# Substitutions in a nanobody directed at KWG Leptospira

The surface that this nanobody covers is a stretch of strands and adjoining loops, where aromatic side chains lie among charged ones. It belongs to KWG Leptospira, a protein from Moraxella, and the sequence used here may represent just one of its domains.

Target sequence: MKIRISLNGEWRQLKKDGKYGVINKTGKVLIPFEYDSYLFPIAKGIFMIEVNGKYGAISDDGRVLIPIQYDFISEFYHDVAKVELNGETFYIDKQGNRLP

Starting nanobody: QVQLQESGGGLVQPGGSLRLSCAASGRISNIYYMSWFRQAPGKEREFVAVAMKVEGSTFYADSVQGRFTVSRDDAKNTVYLQMNSLKPEDTAVYYCAIVAYGSDGRAKKYWGQGTQVTVSS

A model of the two together, with the target as the first chain:
Amino acid sequence: MKIRISLNGEWRQLKKDGKYGVINKTGKVLIPFEYDSYLFPIAKGIFMIEVNGKYGAISDDGRVLIPIQYDFISEFYHDVAKVELNGETFYIDKQGNRLP
Amino acid sequence: QVQLQESGGGLVQPGGSLRLSCAASGRISNIYYMSWFRQAPGKEREFVAVAMKVEGSTFYADSVQGRFTVSRDDAKNTVYLQMNSLKPEDTAVYYCAIVAYGSDGRAKKYWGQGTQVTVSS
């Protein structure tokens, strides 16, 4: 088991058994070690999550905001992110609702 | 196709500095994430830094926070990593990675071949 420690304020992003997660400085798991890639911030308090090449988003309180289903998810800009699913590109809000 | 070329690696004393560059070339329509990863001998590849397209935000692994600075020059499709106060623990092969749209209109992740950084007295 190999753990990489990433200190970014009050939390640390670690890798355990090939999966990424987040703990606070007392060792409490904030985001479970379930994700295949580093959790890139894509908005304030929102991280990109990835499993098996599919993408979603999770809040810094551990709640999944956007289910893992997209082939690509961009950063949010003006509360809108671009996503790709099965070759189709469209836009979603921070709650995962498809926008016109 | 997209090609990434890292440069700027080398041997440096503890406390020294290096600046890495990674230039992307080929058919690129848009570059979203420009990032650096590293892999030390016997260890898994780990995140170092990322320069985001939107708002110019940058993020760092805790082990390098305050010592490394990532930046990007979108006119040159190039990401840089300024590494200061280097430690032996920073010894690794450094890889750049980008997420960009290629000619097929799909976002893809691209990796460079890596550049060696060695911090030793």
């Amino acid at each position: 088991m190999k753990i990489r420690i990433s200190l970014n304020g009050e939390w640390r992003q670690l890798k355990k058994d090939g999966k990424y997660g987040v703990i606070n400085k007392t060792g409490k798991v904030l985001i479970p070690f379930e994700y295949d890639s580093y959790l890139f911030p894509i908005a304030k308090g929102i991280f990109m999550i990835e499993v098996n090449g599919k993408y979603g988003a999770i809040s810094d309180d551990g709640r999944v905001l956007i289910p893992i289903q997209y082939d690509f998810i961009s950063e949010f800009y003006h509360d809108v992110a671009k996503v790709e699913l099965n070759g189709e590109t469209f836009y979603i809000d921070k709650q995962g609702n498809r926008l016109p | 196709q997209v090609q990434l070329q890292e440069s700027g690696g080398g041997l440096v004393q503890p406390g020294g500095s290096l600046r890495l560059s990674c230039a992307a070339s080929g058919r690129i329509s848009n570059i979203y994430y420009m990032s650096w990863f590293r892999q030390a001998p016997g260890k898994e590849r780990e995140f170092v830094a990322v320069a985001m397209k939107v708002e110019g935000s940058t993020f760092y692994a805790d082990s390098v926070q305050g010592r490394f600075t990532v930046s990007r020059d979108d006119a040159k499709n190039t990401v840089y990593l300024q590494m200061n106060s280097l430690k032996p623990e920073d010894t690794a092969v450094y890889y750049c990675a980008i997420v960009a749209y290629g000619s097929d209109g799909r976002a893809k992740k691209y990796w460079g071949q890596g550049t060696q950084v060695t911090v030793s007295s």

All structures and binding outcomes described here are computational predictions, and none comes from an experiment. Residues are numbered sequentially along each chain, without an antibody numbering scheme. Each candidate carries one substitution and is compared with the reference, the best design so far, which at first is the starting nanobody.

## Candidate 1: F59->I

F59, in the nanobody's second complementarity-determining region (CDR2), rests against target P41. With isoleucine in its place, the modelled interface deteriorates, and the reference stands.

The candidate cannot be placed on the target with confidence, so its contacts are unknown. Aromatic rings often stack well on proline, and a branched aliphatic side chain may be a poor replacement for that flat face.

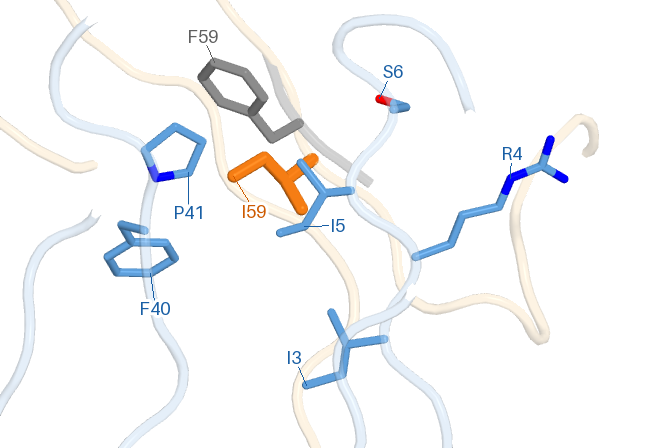
F59->I near target F40 and P41, with the old side chain in gray, the new one in orange and target residues in blue. Each close-up shows one of several predicted models, with close polar atoms joined by dashes; the text goes by what most predictions agree on, which may be fewer bonds.

## Candidate 2: Y33->L

In CDR1, Y33 lies against target F40, M48 and E75, and forms hydrogen bonds to the target backbone at I73 and E75. Changing it to leucine is predicted to be damaging.

No reliable binding geometry emerges. Leucine is hydrophobic, but it may be too short to fill the space that tyrosine occupies, and it has no polar tip.

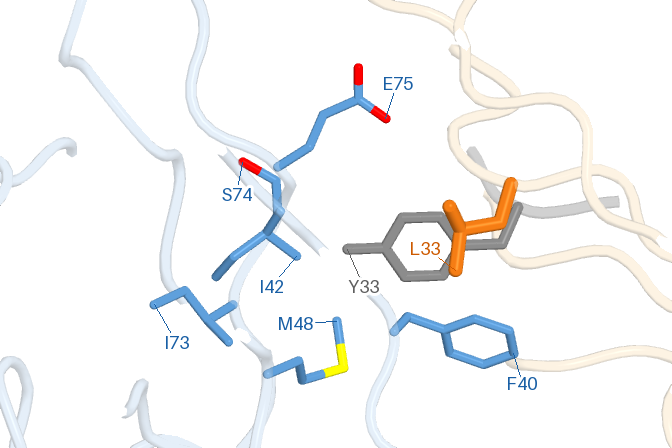
Y33->L among target F40, M48, I73 and E75.

## Candidate 3: Y101->K

Y101 in CDR3 contacts the ring of target F72. Lysine here is predicted to be tolerated, with no clear gain or loss, and is not carried forward.

K101 makes a salt bridge with target E84, and the nanobody shifts. Its framework residue E44 gains contact with target M1 and K2 but loses a salt bridge to target K15. Nanobody Y32 and V99 also part from target S74 and F72, respectively. The gains and losses plausibly cancel.

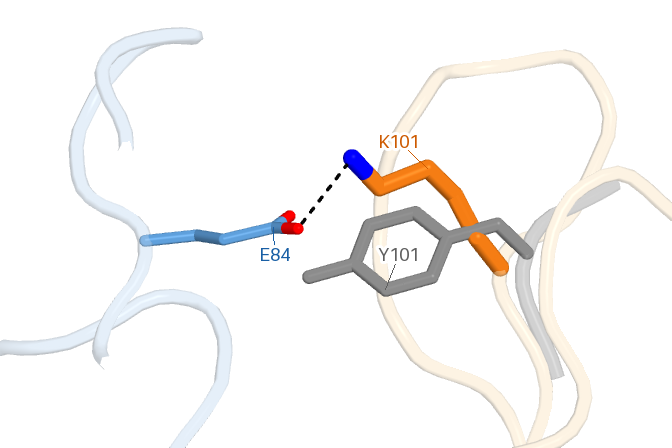
Y101->K beside target E84, with the old nanobody laid onto the new pose.

## Candidate 4: Y33->A

Alanine removes the ring and hydroxyl through which nanobody Y33 meets target F40, M48, I73 and E75. By the model, this candidate is much less likely to bind.

Its position on the target is uncertain. The penalty is larger than with leucine, which suggests that side-chain bulk or reach matters at this CDR1 position.

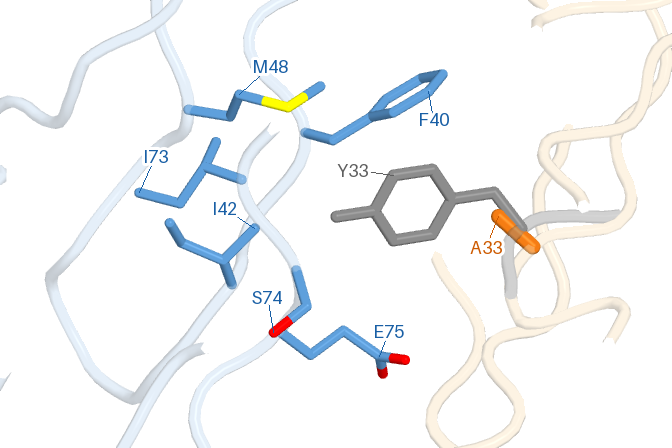
Y33->A laid onto the earlier design's pose, near target F40, M48 and E75.

## Candidate 5: R106->S

R106 in CDR3 lies against target E84 and forms a salt bridge with it. Substitution by serine is computed to be unfavorable, so arginine stays.

The prediction offers no dependable arrangement of the two proteins. Serine is short and uncharged, making loss of the ion pair a reasonable explanation.

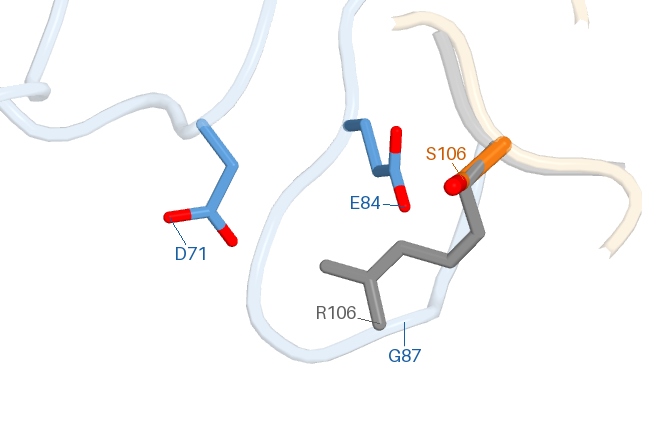
R106->S laid onto the earlier design's pose, near target D71, E84 and G87.

## Candidate 6: Y32->H

Y32 in CDR1 sits against target F72 and S74. When histidine replaces it, the modelled interface deteriorates, and the starting nanobody remains the reference.

The complex is too uncertain for new contacts to be assigned. Histidine's smaller, more polar ring may cover target F72 less effectively.

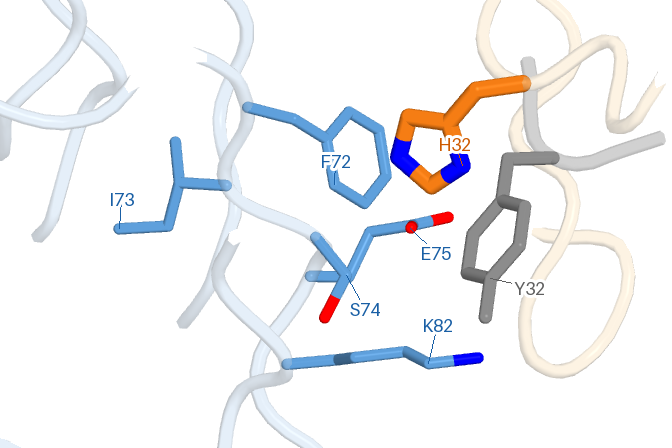
Y32->H near target F72, S74 and K82.

## Candidate 7: E55->T

E55 in CDR2 has no consistent contact with the target. Threonine at this position is predicted to be advantageous, and the candidate becomes the reference.

T55 forms a hydrogen bond with target E75, while nanobody M52 gains contact with target F40. Two effects probably combine: the substitution removes a negative charge near a target carboxylate, and it supplies a hydroxyl that can donate a hydrogen bond to that same group.

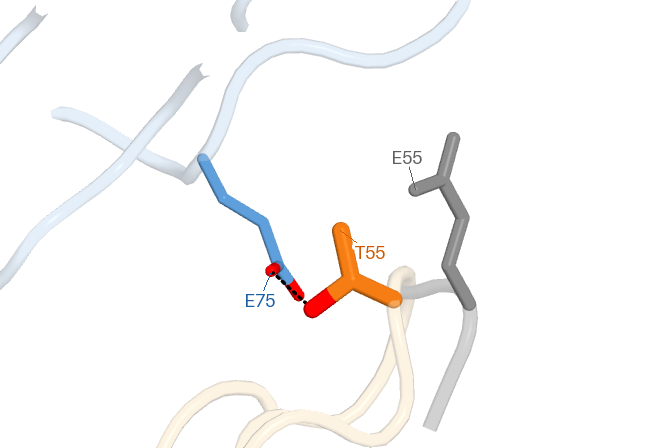
E55->T beside target E75.

## Candidate 8: Y33->Q

In the new reference, nanobody Y33 contacts target F40 and keeps its hydrogen bonds to the backbone of target I73 and E75. Replacing it with glutamine is computed to be unfavorable.

Q33 only grazes target F40 and M48, and the salt bridge from nanobody R106 to target E84 disappears. A polar tip alone seems insufficient when the side chain offers so little surface to these hydrophobic neighbors.

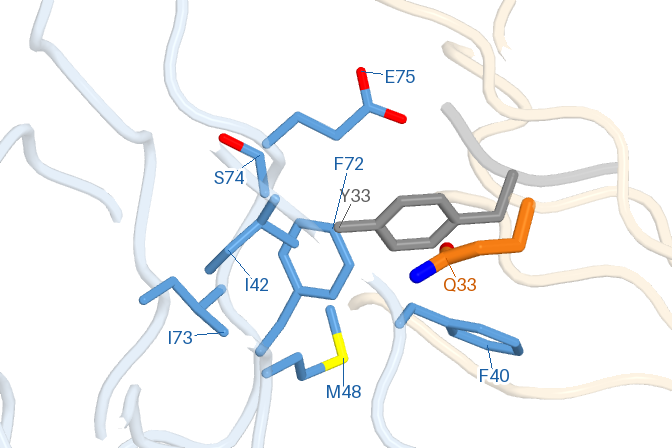
Y33->Q among target F40, M48, I73 and E75.

## Candidate 9: Y33->L

Leucine now replaces nanobody Y33 in the presence of T55, removing the side chain that touches target F40 and bonds to the target backbone. The model rates the candidate less likely to bind than the reference.

L33 keeps the contact with target F40 but makes neither hydrogen bond. Touching that ring is apparently not enough when nothing compensates for the lost interactions.

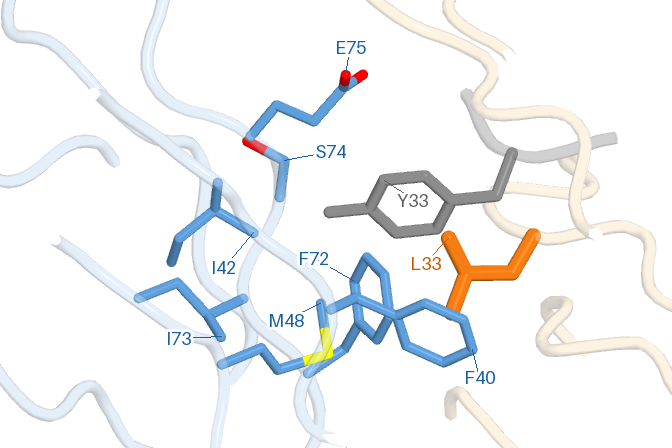
Y33->L with target F40, M48, F72, I73 and E75.

## Candidate 10: Y32->R

Nanobody Y32 contacts target F72 and S74, and in this reference it also forms a hydrogen bond with target K82. Arginine is predicted to be severely damaging here.

No trustworthy pose is found. The substitution removes an aromatic partner for target F72 and may bring a positive charge close to target K82. Together with the histidine result, this suggests that tyrosine suits the site particularly well.

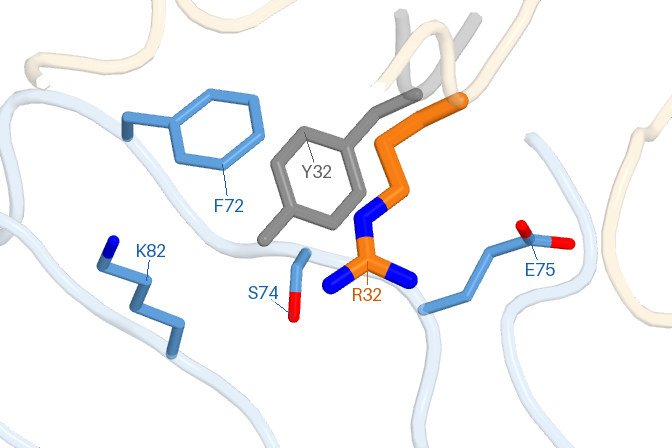
Y32->R near target F72, S74, E75 and K82.

## Candidate 11: T55->I

T55 in CDR2 is hydrogen-bonded to target E75. Isoleucine shares its branched shape but has no hydroxyl. The modelled interface deteriorates, and threonine is retained.

I55 makes only glancing contact with target E75. Nanobody F59 picks up target L7, but Y33 loses its bond to the backbone of target E75, M52 leaves target F40, and R106 loses its salt bridge to target E84. The result supports the idea that threonine contributes through its hydroxyl, beyond simply removing a charge.

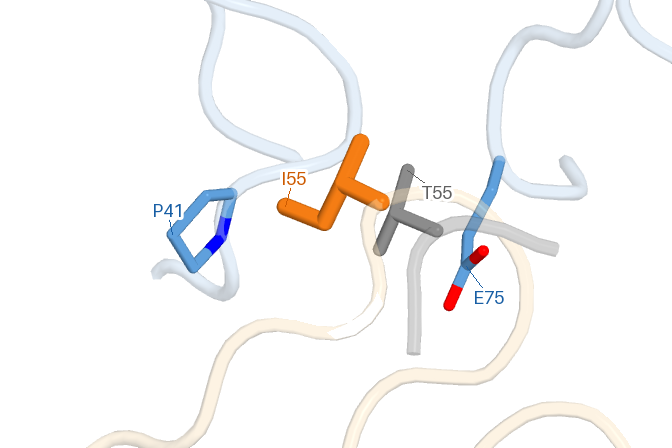
T55->I near target P41 and E75.

## Candidate 12: Y101->K

In the current reference, Y101 of CDR3 only brushes target F72, K82 and T89. Lysine leaves the modelled interface about as good as before, and the reference does not change.

K101 lies against target E84 and forms a salt bridge with it, while nanobody R106 loses its own. As the pose shifts, nanobody Y32 trades contact with target S74 for a hydrogen bond to target E84, and nanobody Y33 reaches target F72. One ion pair appears to replace another, for little net benefit.

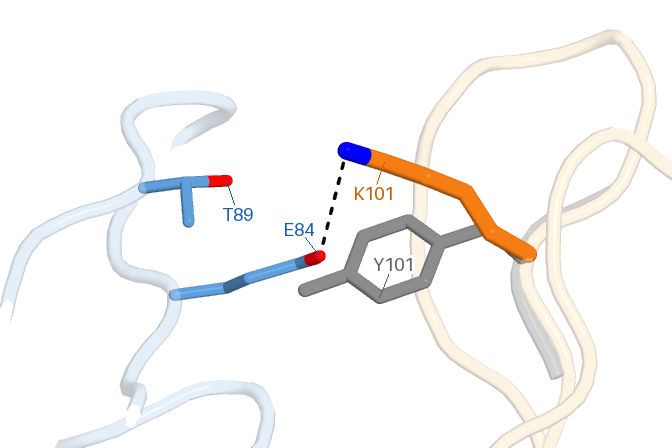
Y101->K near target E84 and T89, with the old nanobody laid onto the new pose.

## Candidate 13: V54->I

V54 in CDR2 nestles against target E75 and Y77, and its backbone forms a hydrogen bond with that glutamate. With isoleucine, one carbon larger, the modelled interface improves. This candidate, carrying both I54 and T55, becomes the reference.

I54 preserves all of valine's interactions, and nanobody R106 gains contact with target G87. The extra carbon may fill the space beside target Y77 more completely, although the unchanged local contacts do not establish this.

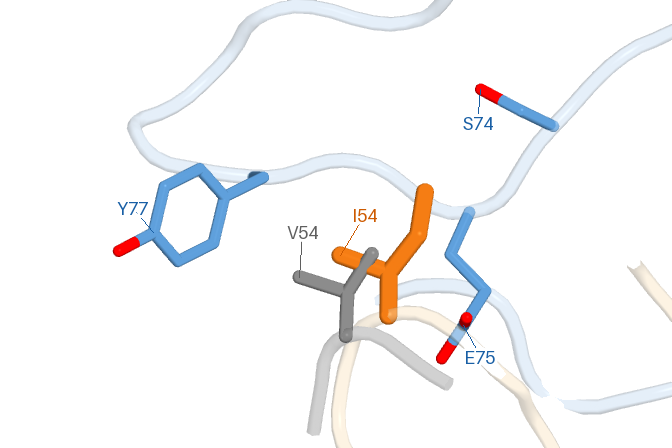
V54->I beside target S74, E75 and Y77.

## Candidate 14: V50->T

V50 in CDR2 touches target F40. Threonine keeps nearly the same shape while exchanging a methyl group for a hydroxyl. The substitution is computed to be strongly unfavorable.

T50 still meets target F40, but nanobody Y33 no longer does, and nanobody R106 loses contact with target G87. A likely cost is the placement of a hydroxyl against a hydrophobic ring, where it gives up water without gaining a hydrogen bond to the target.

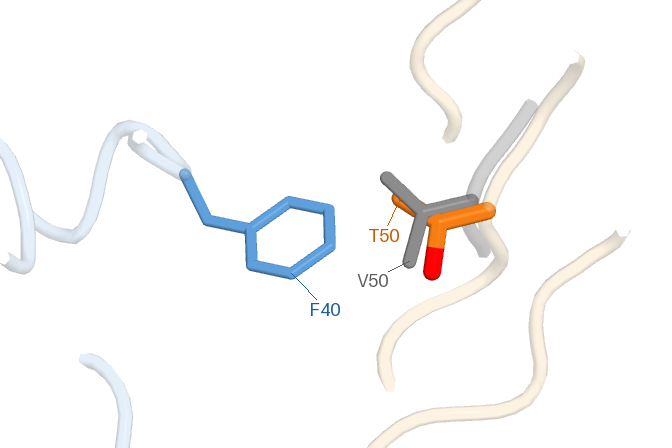
V50->T beside target F40.

## Candidate 15: Y33->R

Nanobody Y33 now contacts target F40 and M48 and bonds to the backbone of target I73 and E75. With arginine in its place, the candidate is more likely to bind, by the model. R33 joins I54 and T55 in the reference.

R33 maintains contact with target F40 and M48, without tyrosine's hydrogen bonds. The nanobody shifts: the backbone of its framework residue F47 bonds to target Y20, its F59 meets target W11, and its K109 forms a salt bridge with target E50. The contact between nanobody R106 and target G87 is lost.

Arginine's long chain and flat end group may provide reach that alanine, leucine and glutamine lack. The backbone hydrogen bonds at this position thus appear dispensable, perhaps because the shifted pose gains interactions elsewhere.

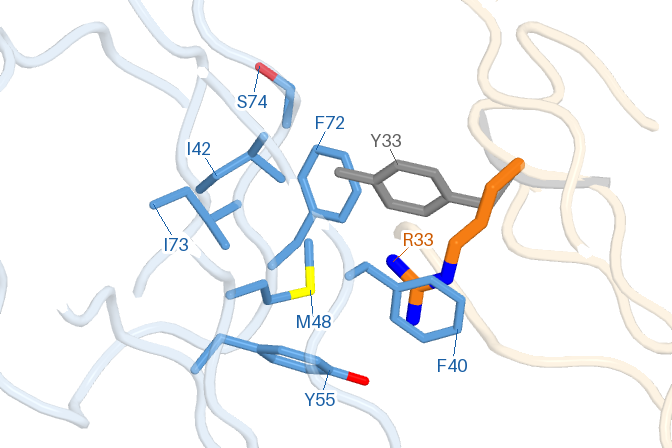
Y33->R among target F40, I42, M48 and I73.

## Candidate 16: V50->S

Nanobody V50, still resting on target F40, is changed to the smaller, polar serine. This is predicted to be damaging, and valine stays.

S50 remains in contact with target F40, but the pose moves. Nanobody Y32 gains contact with target E75 and a bond to its backbone, and nanobody Y101 meets target F72. Against this, the nanobody's R33 leaves target M48, its I54 loses a backbone bond to target E75, and its F59 leaves target W11. As with threonine, a polar group seems poorly suited to this hydrophobic spot.

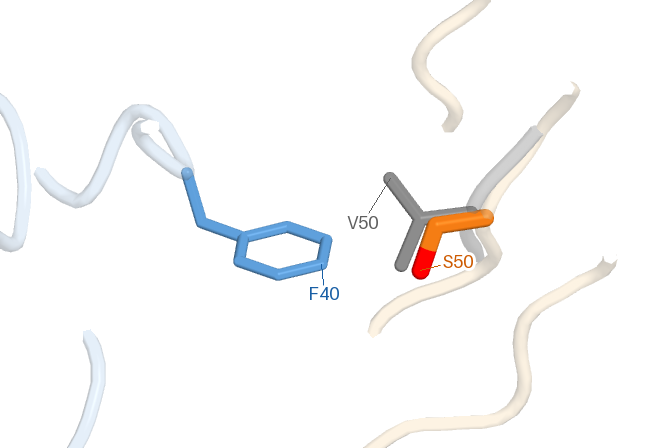
V50->S beside target F40.

## Candidate 17: M52->F

M52 in CDR2 lies against target F40 and E75. On substitution with phenylalanine, the modelled interface deteriorates sharply, so methionine is kept.

F52 touches the same two residues, but the hydrogen bond from nanobody T55 to target E75 is lost. A rigid ring may fit less easily than flexible methionine and disturb the loop, though the contacts alone do not explain so large a penalty.

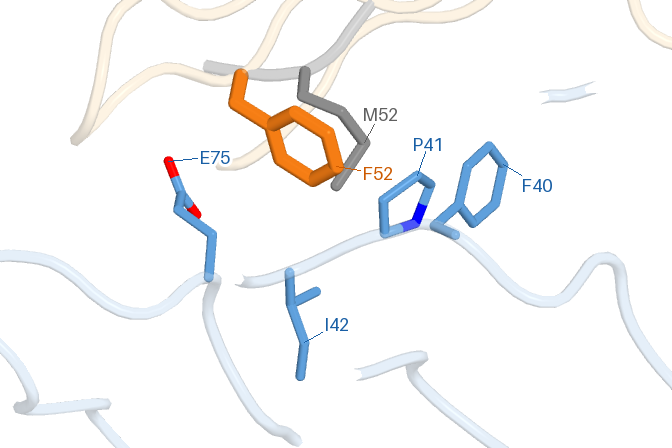
M52->F near target F40, P41, I42 and E75.

## The design carrying Y33->R, V54->I and E55->T

Candidate 15 is the best design overall. By the model, it is far more likely to bind than the starting nanobody, and its interface is predicted with confidence.

Final nanobody: QVQLQESGGGLVQPGGSLRLSCAASGRISNIYRMSWFRQAPGKEREFVAVAMKITGSTFYADSVQGRFTVSRDDAKNTVYLQMNSLKPEDTAVYYCAIVAYGSDGRAKKYWGQGTQVTVSS

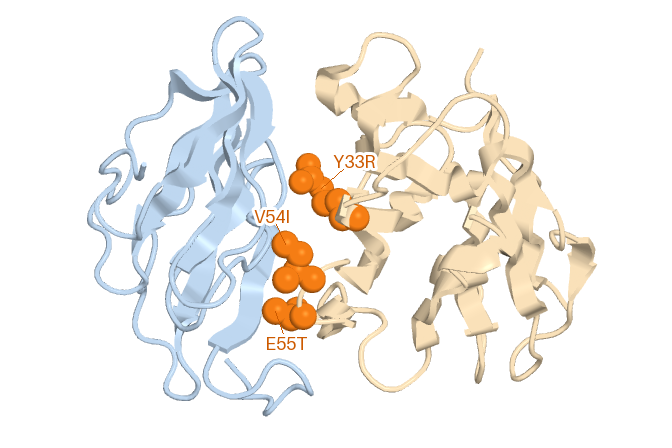
The whole final complex, with the target in pale blue, the nanobody in pale orange and the side chains introduced by Y33->R, V54->I and E55->T as orange spheres.

## What this target wants from a binder

The predictions favor a close, largely nonpolar enclosure of target F40, supplied by nanobody R33, F47, V50 and M52. Among the residues tried, position 50 does best with nonpolar valine and position 52 with flexible methionine. Position 33 favors a long side chain that also reaches target M48, with arginine ahead of tyrosine.

Target E75 is a second focus, held by backbone hydrogen bonds from nanobody K53, I54 and T55. Here the model prefers a small, neutral hydrogen-bond donor at binder position 55, and isoleucine at position 54 against target Y77.

Around these centers, the predictions favor keeping the binder's aromatic Y32 against target F72 and its F59 against target P41 and W11. The final model also pairs nanobody E44 with target K15, D62 with target R4 and R12, and K109 with target E50, although no substitution tests these salt bridges directly. In CDR3, position 101 accepts tyrosine or lysine. Arginine is preferred to serine at position 106 in the starting design, even though it makes no steady contact in the final one.

The binder changes to avoid, according to the predictions, are shorter side chains at 33, hydroxyl groups at 50, phenylalanine at 52, glutamate or isoleucine at 55, histidine or arginine at 32, and isoleucine at 59.